# Substitutions in a minibinder against bacterial FMN reductase

The site on bacterial FMN reductase posed a problem of mixed chemistry. A phenylalanine, a leucine and two prolines formed a nonpolar patch along a helix and its adjoining loop, surrounded by arginines and acidic residues. A binder had to cover the patch while accommodating charges of both signs, which are costly to strip of water without a partner.

Target sequence: MTFPQHRPRIVGLGGSPRPGSSAEQALRCVLEEARRLGADTRLIAGADLAVPLFDPTARIRPPGVFRLLSEVAEADGVVLASPAYHGSLSGLVKNALDYLEELRDEPRPYLSGRAVGCVAVGQGWQGAMTTLGALRDVVHALRGWPTPLGVAVNTAEGAFDADGVLVDPGLRDRLHLMAAEVVGFARRARAPRGPAGEPVGAGTWAGASHDV

Starting design, a helical minibinder of 75 residues: MSDDEDSLAFFASEEAATRFMRVFQRLLDAVEAGNYDLDEEAREYMKHPNFRRFLQKAIRYPALKRIIRDYVEAQ

Predicted starting complex, target first:
């Protein structure tokens, strides 16, 4: 009997309120490849992100926040996809990320211990690249590990057809590479632990990715 | 994807979400007290794999227990 049964859990967060946005389609592309690579995936998009504006002084959280946090708390890896709005990530995506404050006292607080793939979708390279940078900064502040590959998508270059289907094979290849980075990190992070709770091979350097 | 569809049903309306949270809190209390004599509504929810998955998560994650308790108590 082998041990292929450990399937990393990868959570995708993003898109816009409208179904089928370019950000959501990019996110689905990453998650489809993650599944092909043996991961279990969950998607939190559209109406699932429509939770009240985060208020750090409020105690009562609605059930939609419970659903969001339950998926992130168990995630072994995360993928974020946001449209570029006014030089940054959308308020919708940022608001969802603000709720990760509720995980501050968990064994893996915020995004700690997880690789996070970042996708920014804009009409124009400058907005997409600026937004990608902002996403990666938020991931860092939440103690996550941004994957070496971040993906900026310029919709003005015809990456999606009129039906919103991703048709750019170069973009698909980069999104697939990001999926491999997230899944690969998730598998290494779940390596067996020794009696003191340390990963097996704790004497191995693990600060920066050895894979690069 | 069918697991995502089951999860969406639990949160499809304010009424469905509130019922989910109440049943969930009752089950969590029962498990912590060692009482497994479940009512009919709780047994029906336990048939759903996603409900069982959420329960397993709440048992493991104190933040999730707190959120459910605070919400149900405010109702």
């Amino acid at each position: 009997m082998t041990f292929p049964q450990h399937r990393p859990r990868i959570v995708g967060l993003g898109g816009s309120p409208r179904p089928g946005s370019s950000a959501e389609q990019a996110l689905r592309c990453v998650l489809e490849e993650a599944r092909r690579l043996g991961a279990d995936t969950r998607l939190i998009a559209g109406a699932d992100l429509a939770v009240p504006l985060f208020d750090p002084t409020a105690r009562i959280r609605p059930p939609g926040v419970f659903r969001l946090l339950s998926e992130v708390a168990e995630a072994d890896g995360v993928v974020l996809a946001s449209p570029a709005y006014h030089g940054s990530l959308s308020g919708l995506v940022k608001n969802a990320l603000d709720y990760l404050e509720e995980l501050r006292d968990e064994p893996r607080p915020y995004l700690s211990g997880r690789a996070v793939g970042c996708v920014a979708v804009g009409q124009g390279w400058q907005g997409a690249m600026t937004t990608l940078g902002a996403l990666r900064d938020v991931v860092h502040a939440l103690r996550g590990w941004p994957t070496p590959l971040g993906v900026a998508v310029n919709t003005a270059e015809g990456a999606f057809d009129a039906d919103g289907v991703l048709v750019d094979p170069g973009l698909r290849d980069r999104l697939h590479l990001m999926a491999a980075e997230v899944v690969g990190f998730a598998r290494r992070a779940r390596a067996p632990r020794g009696p003191a709770g340390e990963p097996v091979g704790a004497g191995t350097w693990a600060g920066a990715s050895h894979d690069v | 994807m069918s697991d995502d569809e089951d999860s969406l049903a639990f949160f499809a309306s304010e009424e469905a979400a509130t019922r989910f949270m109440r049943v969930f809190q009752r089950l969590l209390d029962a498990v912590e007290a060692g009482n497994y004599d479940l009512d009919e509504e709780a047994r029906e929810y336990m048939k759903h794999p996603n409900f069982r998955r959420f329960l397993q998560k709440a048992i493991r994650y104190p933040a999730l227990k707190r959120i459910i308790r605070d919400y149900v108590e405010a109702q």

All structures and binding effects were computed rather than measured, and could be mistaken. Each mutant was made from, and compared with, the baseline, meaning the best-ranked design at that point.

## 1. I67→F

Binder I67, in helix 5, lay against target R61 and E102. Predicted affinity after I67→F was unchanged, and isoleucine stayed. The ring reached target R61, P63, V65, F66 and L69, while binder R66 switched its salt bridge from target E102 to D105 and binder R53 lost its bridge to target E71. Wider packing may have been offset by these rearrangements.

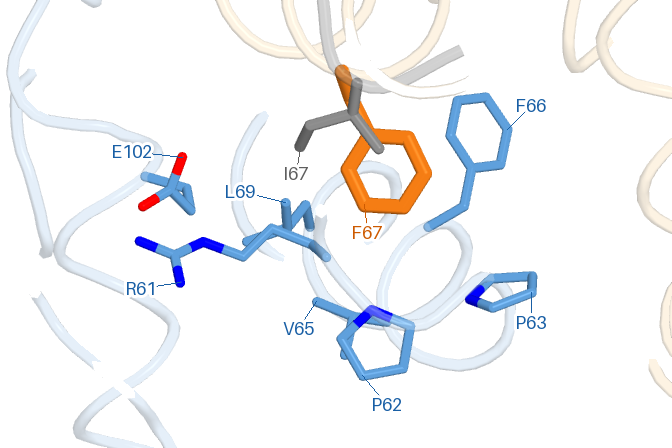
I67→F near target R61, F66 and L69, with the old side chain gray, the new one orange and target residues blue. The close-ups each come from a single predicted structure, whose polar contacts are dashed; some don't hold up in repeat predictions, and the text doesn't count them.

## 2. L8→D

Binder L8, in helix 1, only grazed target D48 and R67. The L8→D mutant was predicted to be better able to bind, and became the baseline. Aspartate formed a salt bridge with target R67. That pairing plausibly outweighed both the nearby negative charge of target D48 and the loss of the bridge between binder R53 and target E71.

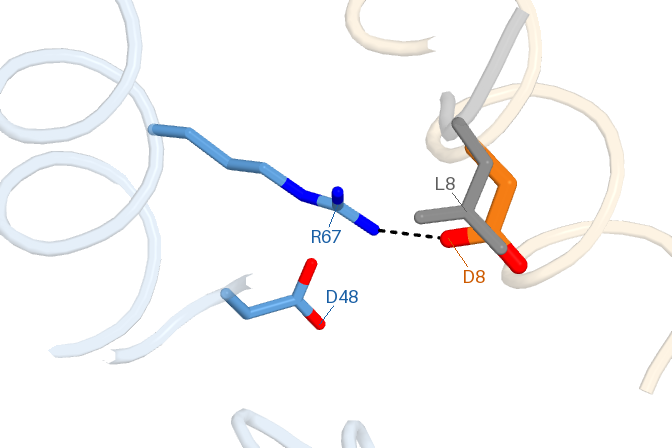
L8→D beside target D48 and R67.

## 3. D70→V

Binder D70, in helix 5, made marginal contact with target R59 and I60. Versus the baseline, D70→V bound worse in the prediction and was dropped. Valine rested against both residues, but a salt bridge between binder R60 and target E74 disappeared. The added packing probably did not repay removing a polar group near an arginine, and valine's branching also suits helices poorly.

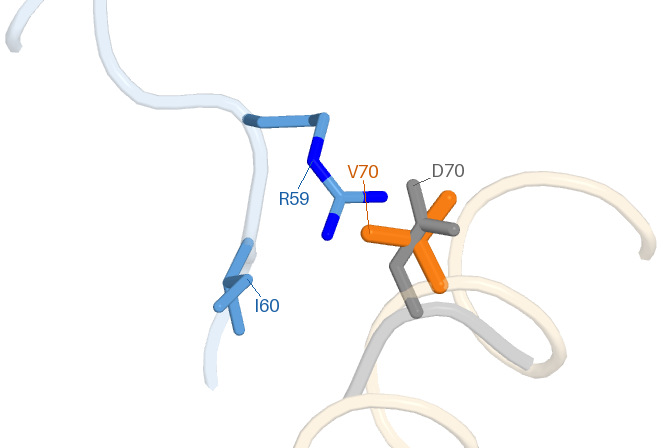
D70→V beside target R59 and I60.

## 4. F54→Y

Binder F54, in helix 4, sat against target F66 and S70. With F54→Y, recognition of the target was expected to improve, and the substitution was carried forward. Tyrosine kept both contacts, and binder F11 now reached target F66. The hydroxyl may have suited the polar border of the patch, although this model showed no hydrogen bond to explain the gain.

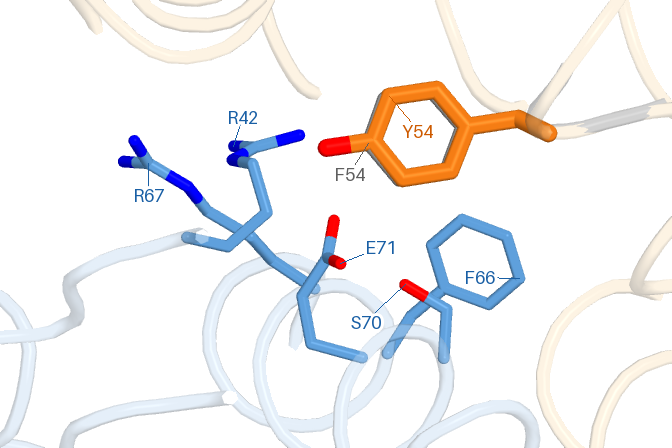
F54→Y among target F66, S70 and E71.

## 5. A74→S

Binder A74, in helix 5, touched target I60. The computed outcome of A74→S was flat for binding, so alanine remained. Serine made the same contact, suggesting that either small residue fitted. Elsewhere, a hydrogen bond appeared between binder Y54 and target E71, without evident net benefit.

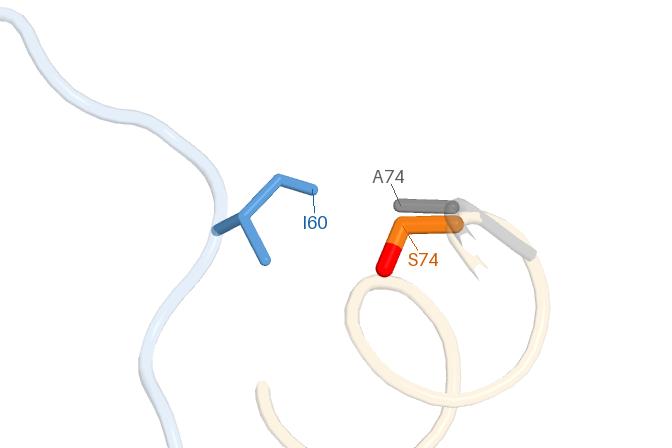
A74→S next to target I60.

## 6. Y61→S

Binder Y61, in the loop between helices 4 and 5, leaned on target A73, E74 and E106. Predicted affinity after Y61→S was greatly improved, and this mutant became the baseline. Serine hydrogen-bonded to target E106. Binder R53 gained contact with target R9 and a salt bridge to E74, while binder K57 left target S70 and E71. A small polar residue probably fitted this acidic corner better than a bulky ring, letting helix 4 resettle.

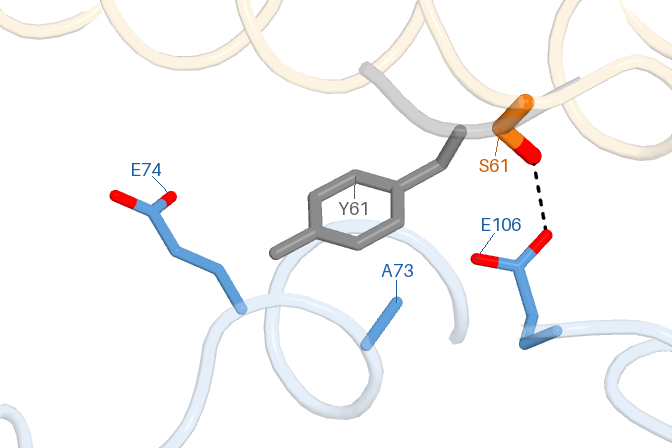
Y61→S with target A73, E74 and E106.

## 7. S7→G

Binder S7, in helix 1, brushed target R42 and E71. The S7→G mutant was predicted to be just as able to bind, and was not retained. Glycine made no lasting contact with the target, so the serine side chain had apparently contributed little.

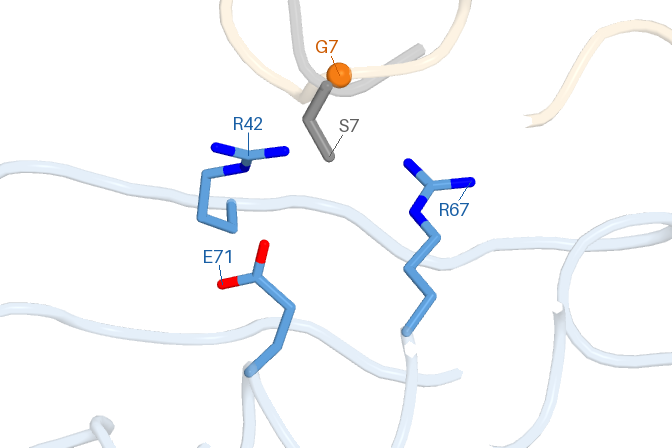
S7→G near target R42, R67 and E71.

## 8. R53→D

Binder R53, in helix 4, formed salt bridges with target E71 and E74, despite lying near target R9 and R42. Against the baseline, R53→D was modelled to bind worse, and arginine stayed. Aspartate paired with target R9 but gave up both glutamates, and binder K57 moved its bridge from target E106 to E71. Reaching the acidic pair seemed to matter more than relieving repulsion between arginines.

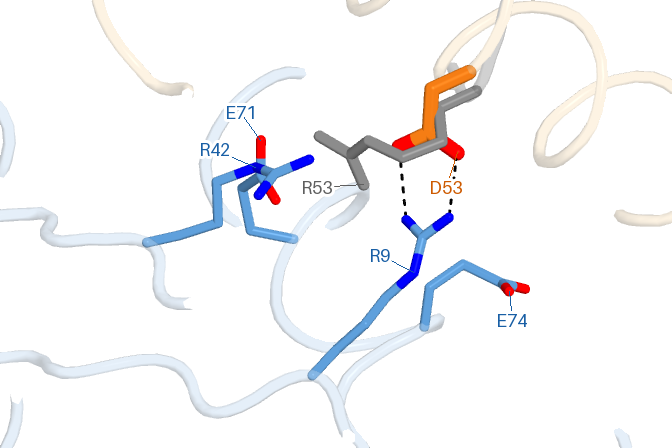
R53→D among target R9, R42, E71 and E74.

## 9. K57→V

Binder K57, in helix 4, touched target A73 and formed a salt bridge with E106. With K57→V, recognition was expected to continue unaltered, and the baseline stood. Valine lay against target E74 instead. The lysine's bridge appeared dispensable, perhaps because ion pairs near solvent often yield little more than the hydration they replace.

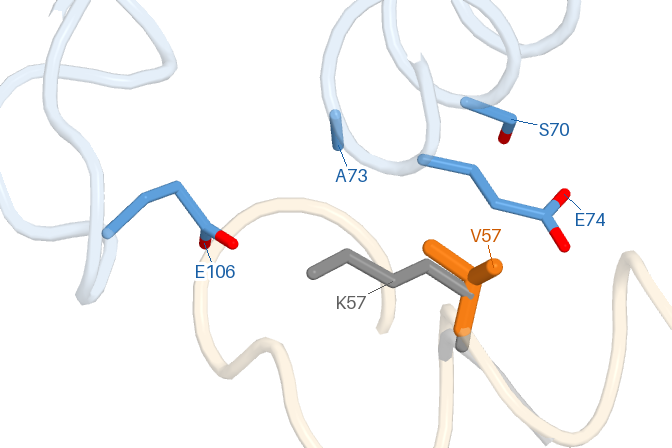
K57→V with target A73, E74 and E106.

## 10. A63→T

Binder A63, in helix 5, scarcely reached target E102 and E106. Computed against the baseline, A63→T was neutral for binding and was set aside. Threonine made firmer contact with target E102, but resting against a flexible, charged side chain probably buried too little nonpolar surface to matter.

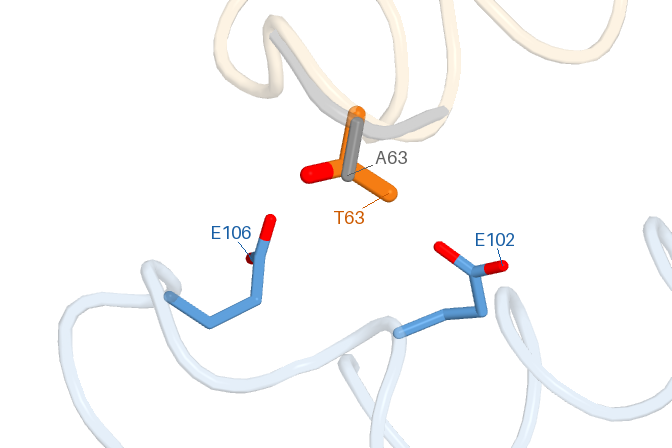
A63→T beside target E102 and E106.

## 11. S61→K

Binder S61, in the loop, hydrogen-bonded to target E106. Predicted affinity after S61→K was sharply reduced, and serine was kept. The drop came even though lysine touched target A73 and formed a salt bridge with E106. Binder R53 lost its packing against target R9 and E74, as did binder Y54 against target E71. Like tyrosine, lysine may have been too large to let helix 4 settle, whatever its charge offered.

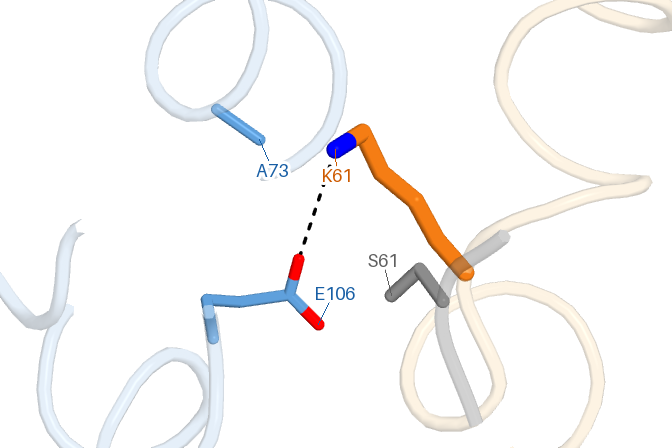
S61→K beside target A73 and E106.

## 12. D70→N

In this baseline, binder D70 in helix 5 lay against target R59 and formed a salt bridge with it. The D70→N mutant was predicted to remain equally able to bind, so aspartate stayed. Asparagine hydrogen-bonded to the backbone of target R59, suggesting that a neutral polar contact could stand in for the charged one.

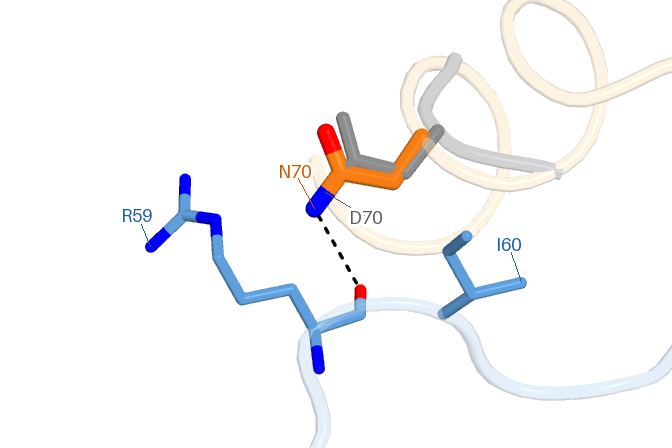
D70→N near target R59 and I60.

## 13. F11→I

Binder F11, in helix 1, rested on target P63 and R67. Versus the baseline, F11→I bound far worse in the prediction and was discarded. Isoleucine held no stable contact with the target, and salt bridges from binder D4 to target R42 and from binder K57 to target E106 vanished. Hydrophobicity alone seemed insufficient without the ring's reach and flat face.

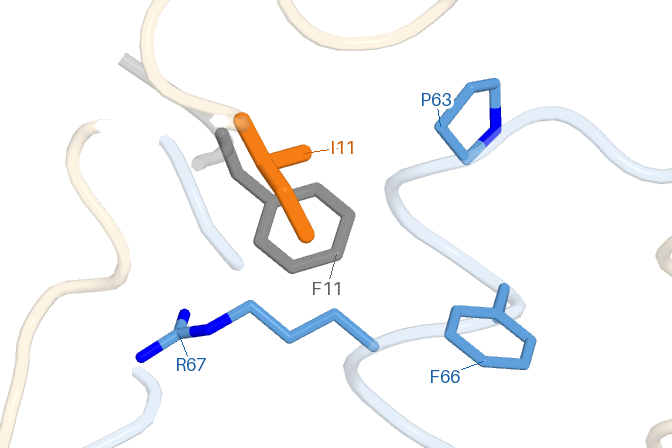
F11→I with target P63, F66 and R67.

## 14. A63→V

Binder A63 lay at the fringe of target E102 and E106. With A63→V, recognition was expected to stay about the same, and alanine was retained. Valine met target E102, as threonine had, while binder R53 lost its bridge to target E71. This helix 5 position appeared indifferent to a small branched group, polar or not.

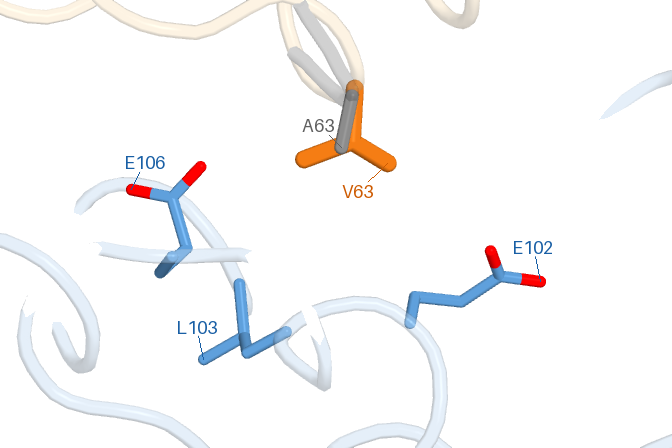
A63→V near target E102, L103 and E106.

## 15. D70→Q

Binder D70 was paired with target R59. The computed effect of D70→Q on binding was flat, leaving the baseline in place. Glutamine only skimmed target R59 and I60, so the salt bridge appeared unnecessary. Taken with asparagine and valine, this suggested that polarity or side-chain shape mattered more here than charge.

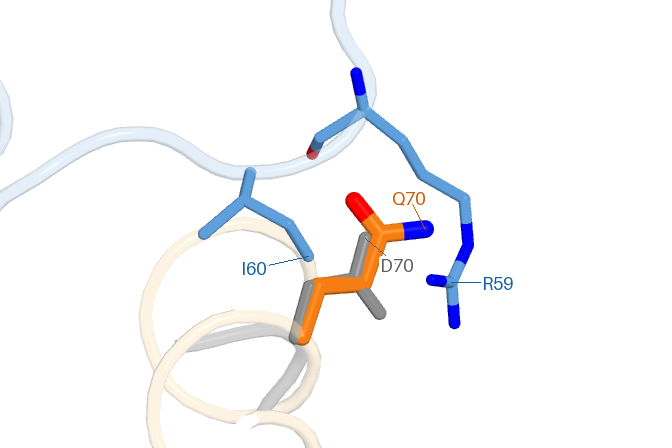
D70→Q beside target R59 and I60.

## 16. L64→A

Binder L64, in helix 5, nestled against target F66, L69 and S70. Predicted affinity after L64→A was reduced, and leucine remained. Alanine kept only a glancing contact with target F66, and binder Y54 also lost contact with that ring. New backbone hydrogen bonds, from binder D4 to target R42 and binder A63 to target E106, apparently could not make up for the thinner nonpolar packing.

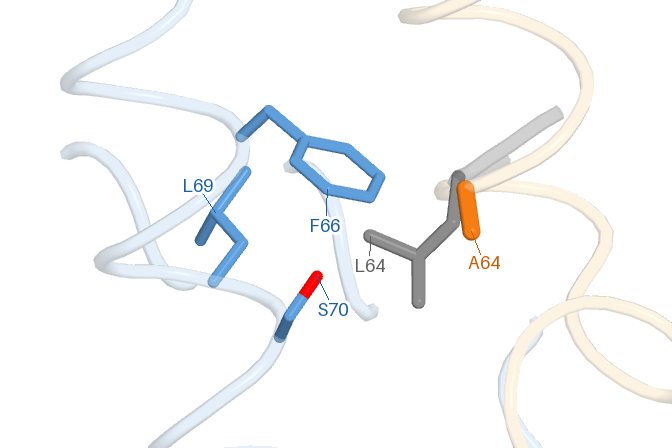
L64→A with target F66, L69 and S70.

## The best design and what the predictions favored

The best design carried L8→D/F54→Y/Y61→S. It was predicted to bind far better than the start, and its interface was modelled with confidence.

Final sequence: MSDDEDSDAFFASEEAATRFMRVFQRLLDAVEAGNYDLDEEAREYMKHPNFRRYLQKAIRSPALKRIIRDYVEAQ

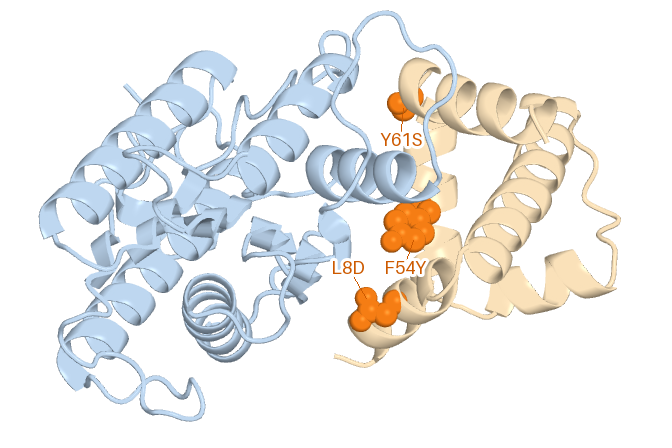
The final complex, with the target pale blue, the binder pale orange and the side chains of L8→D/F54→Y/Y61→S as orange spheres.

The predictions favored substantial nonpolar side chains over target P63 and F66. Binder F11 and L64 were the tested supports: an aromatic ring was strongly preferred to isoleucine at 11, and leucine was preferred to alanine at 64. Binder A17, F20, M21, F24, I67, I68 and Y71 completed the cover, though only I67 was varied. At binder position 54, tyrosine was favored, lying against target F66 and, in the final model, hydrogen-bonding to E71.

Around that patch, the predictions favored a small polar residue at binder position 61, facing target E106, and arginine at binder position 53, reaching target E71 and E74. Aspartate was preferred to leucine at binder position 8, although its bridge to target R67 was absent from the final model, leaving the reason uncertain. Binder position 70 accepted an acid or an amide, and positions 7, 57, 63, 67 and 74 tolerated the substitutions tried.

The binder changes to avoid, by these predictions, were bulk at 61 and loss of the ring at 11, followed by an acid at 53, a shortened side chain at 64 and valine at 70. An added contact or salt bridge was a poor guide by itself: the favored side chains appeared to fit their own place while letting their neighbors stay against the target.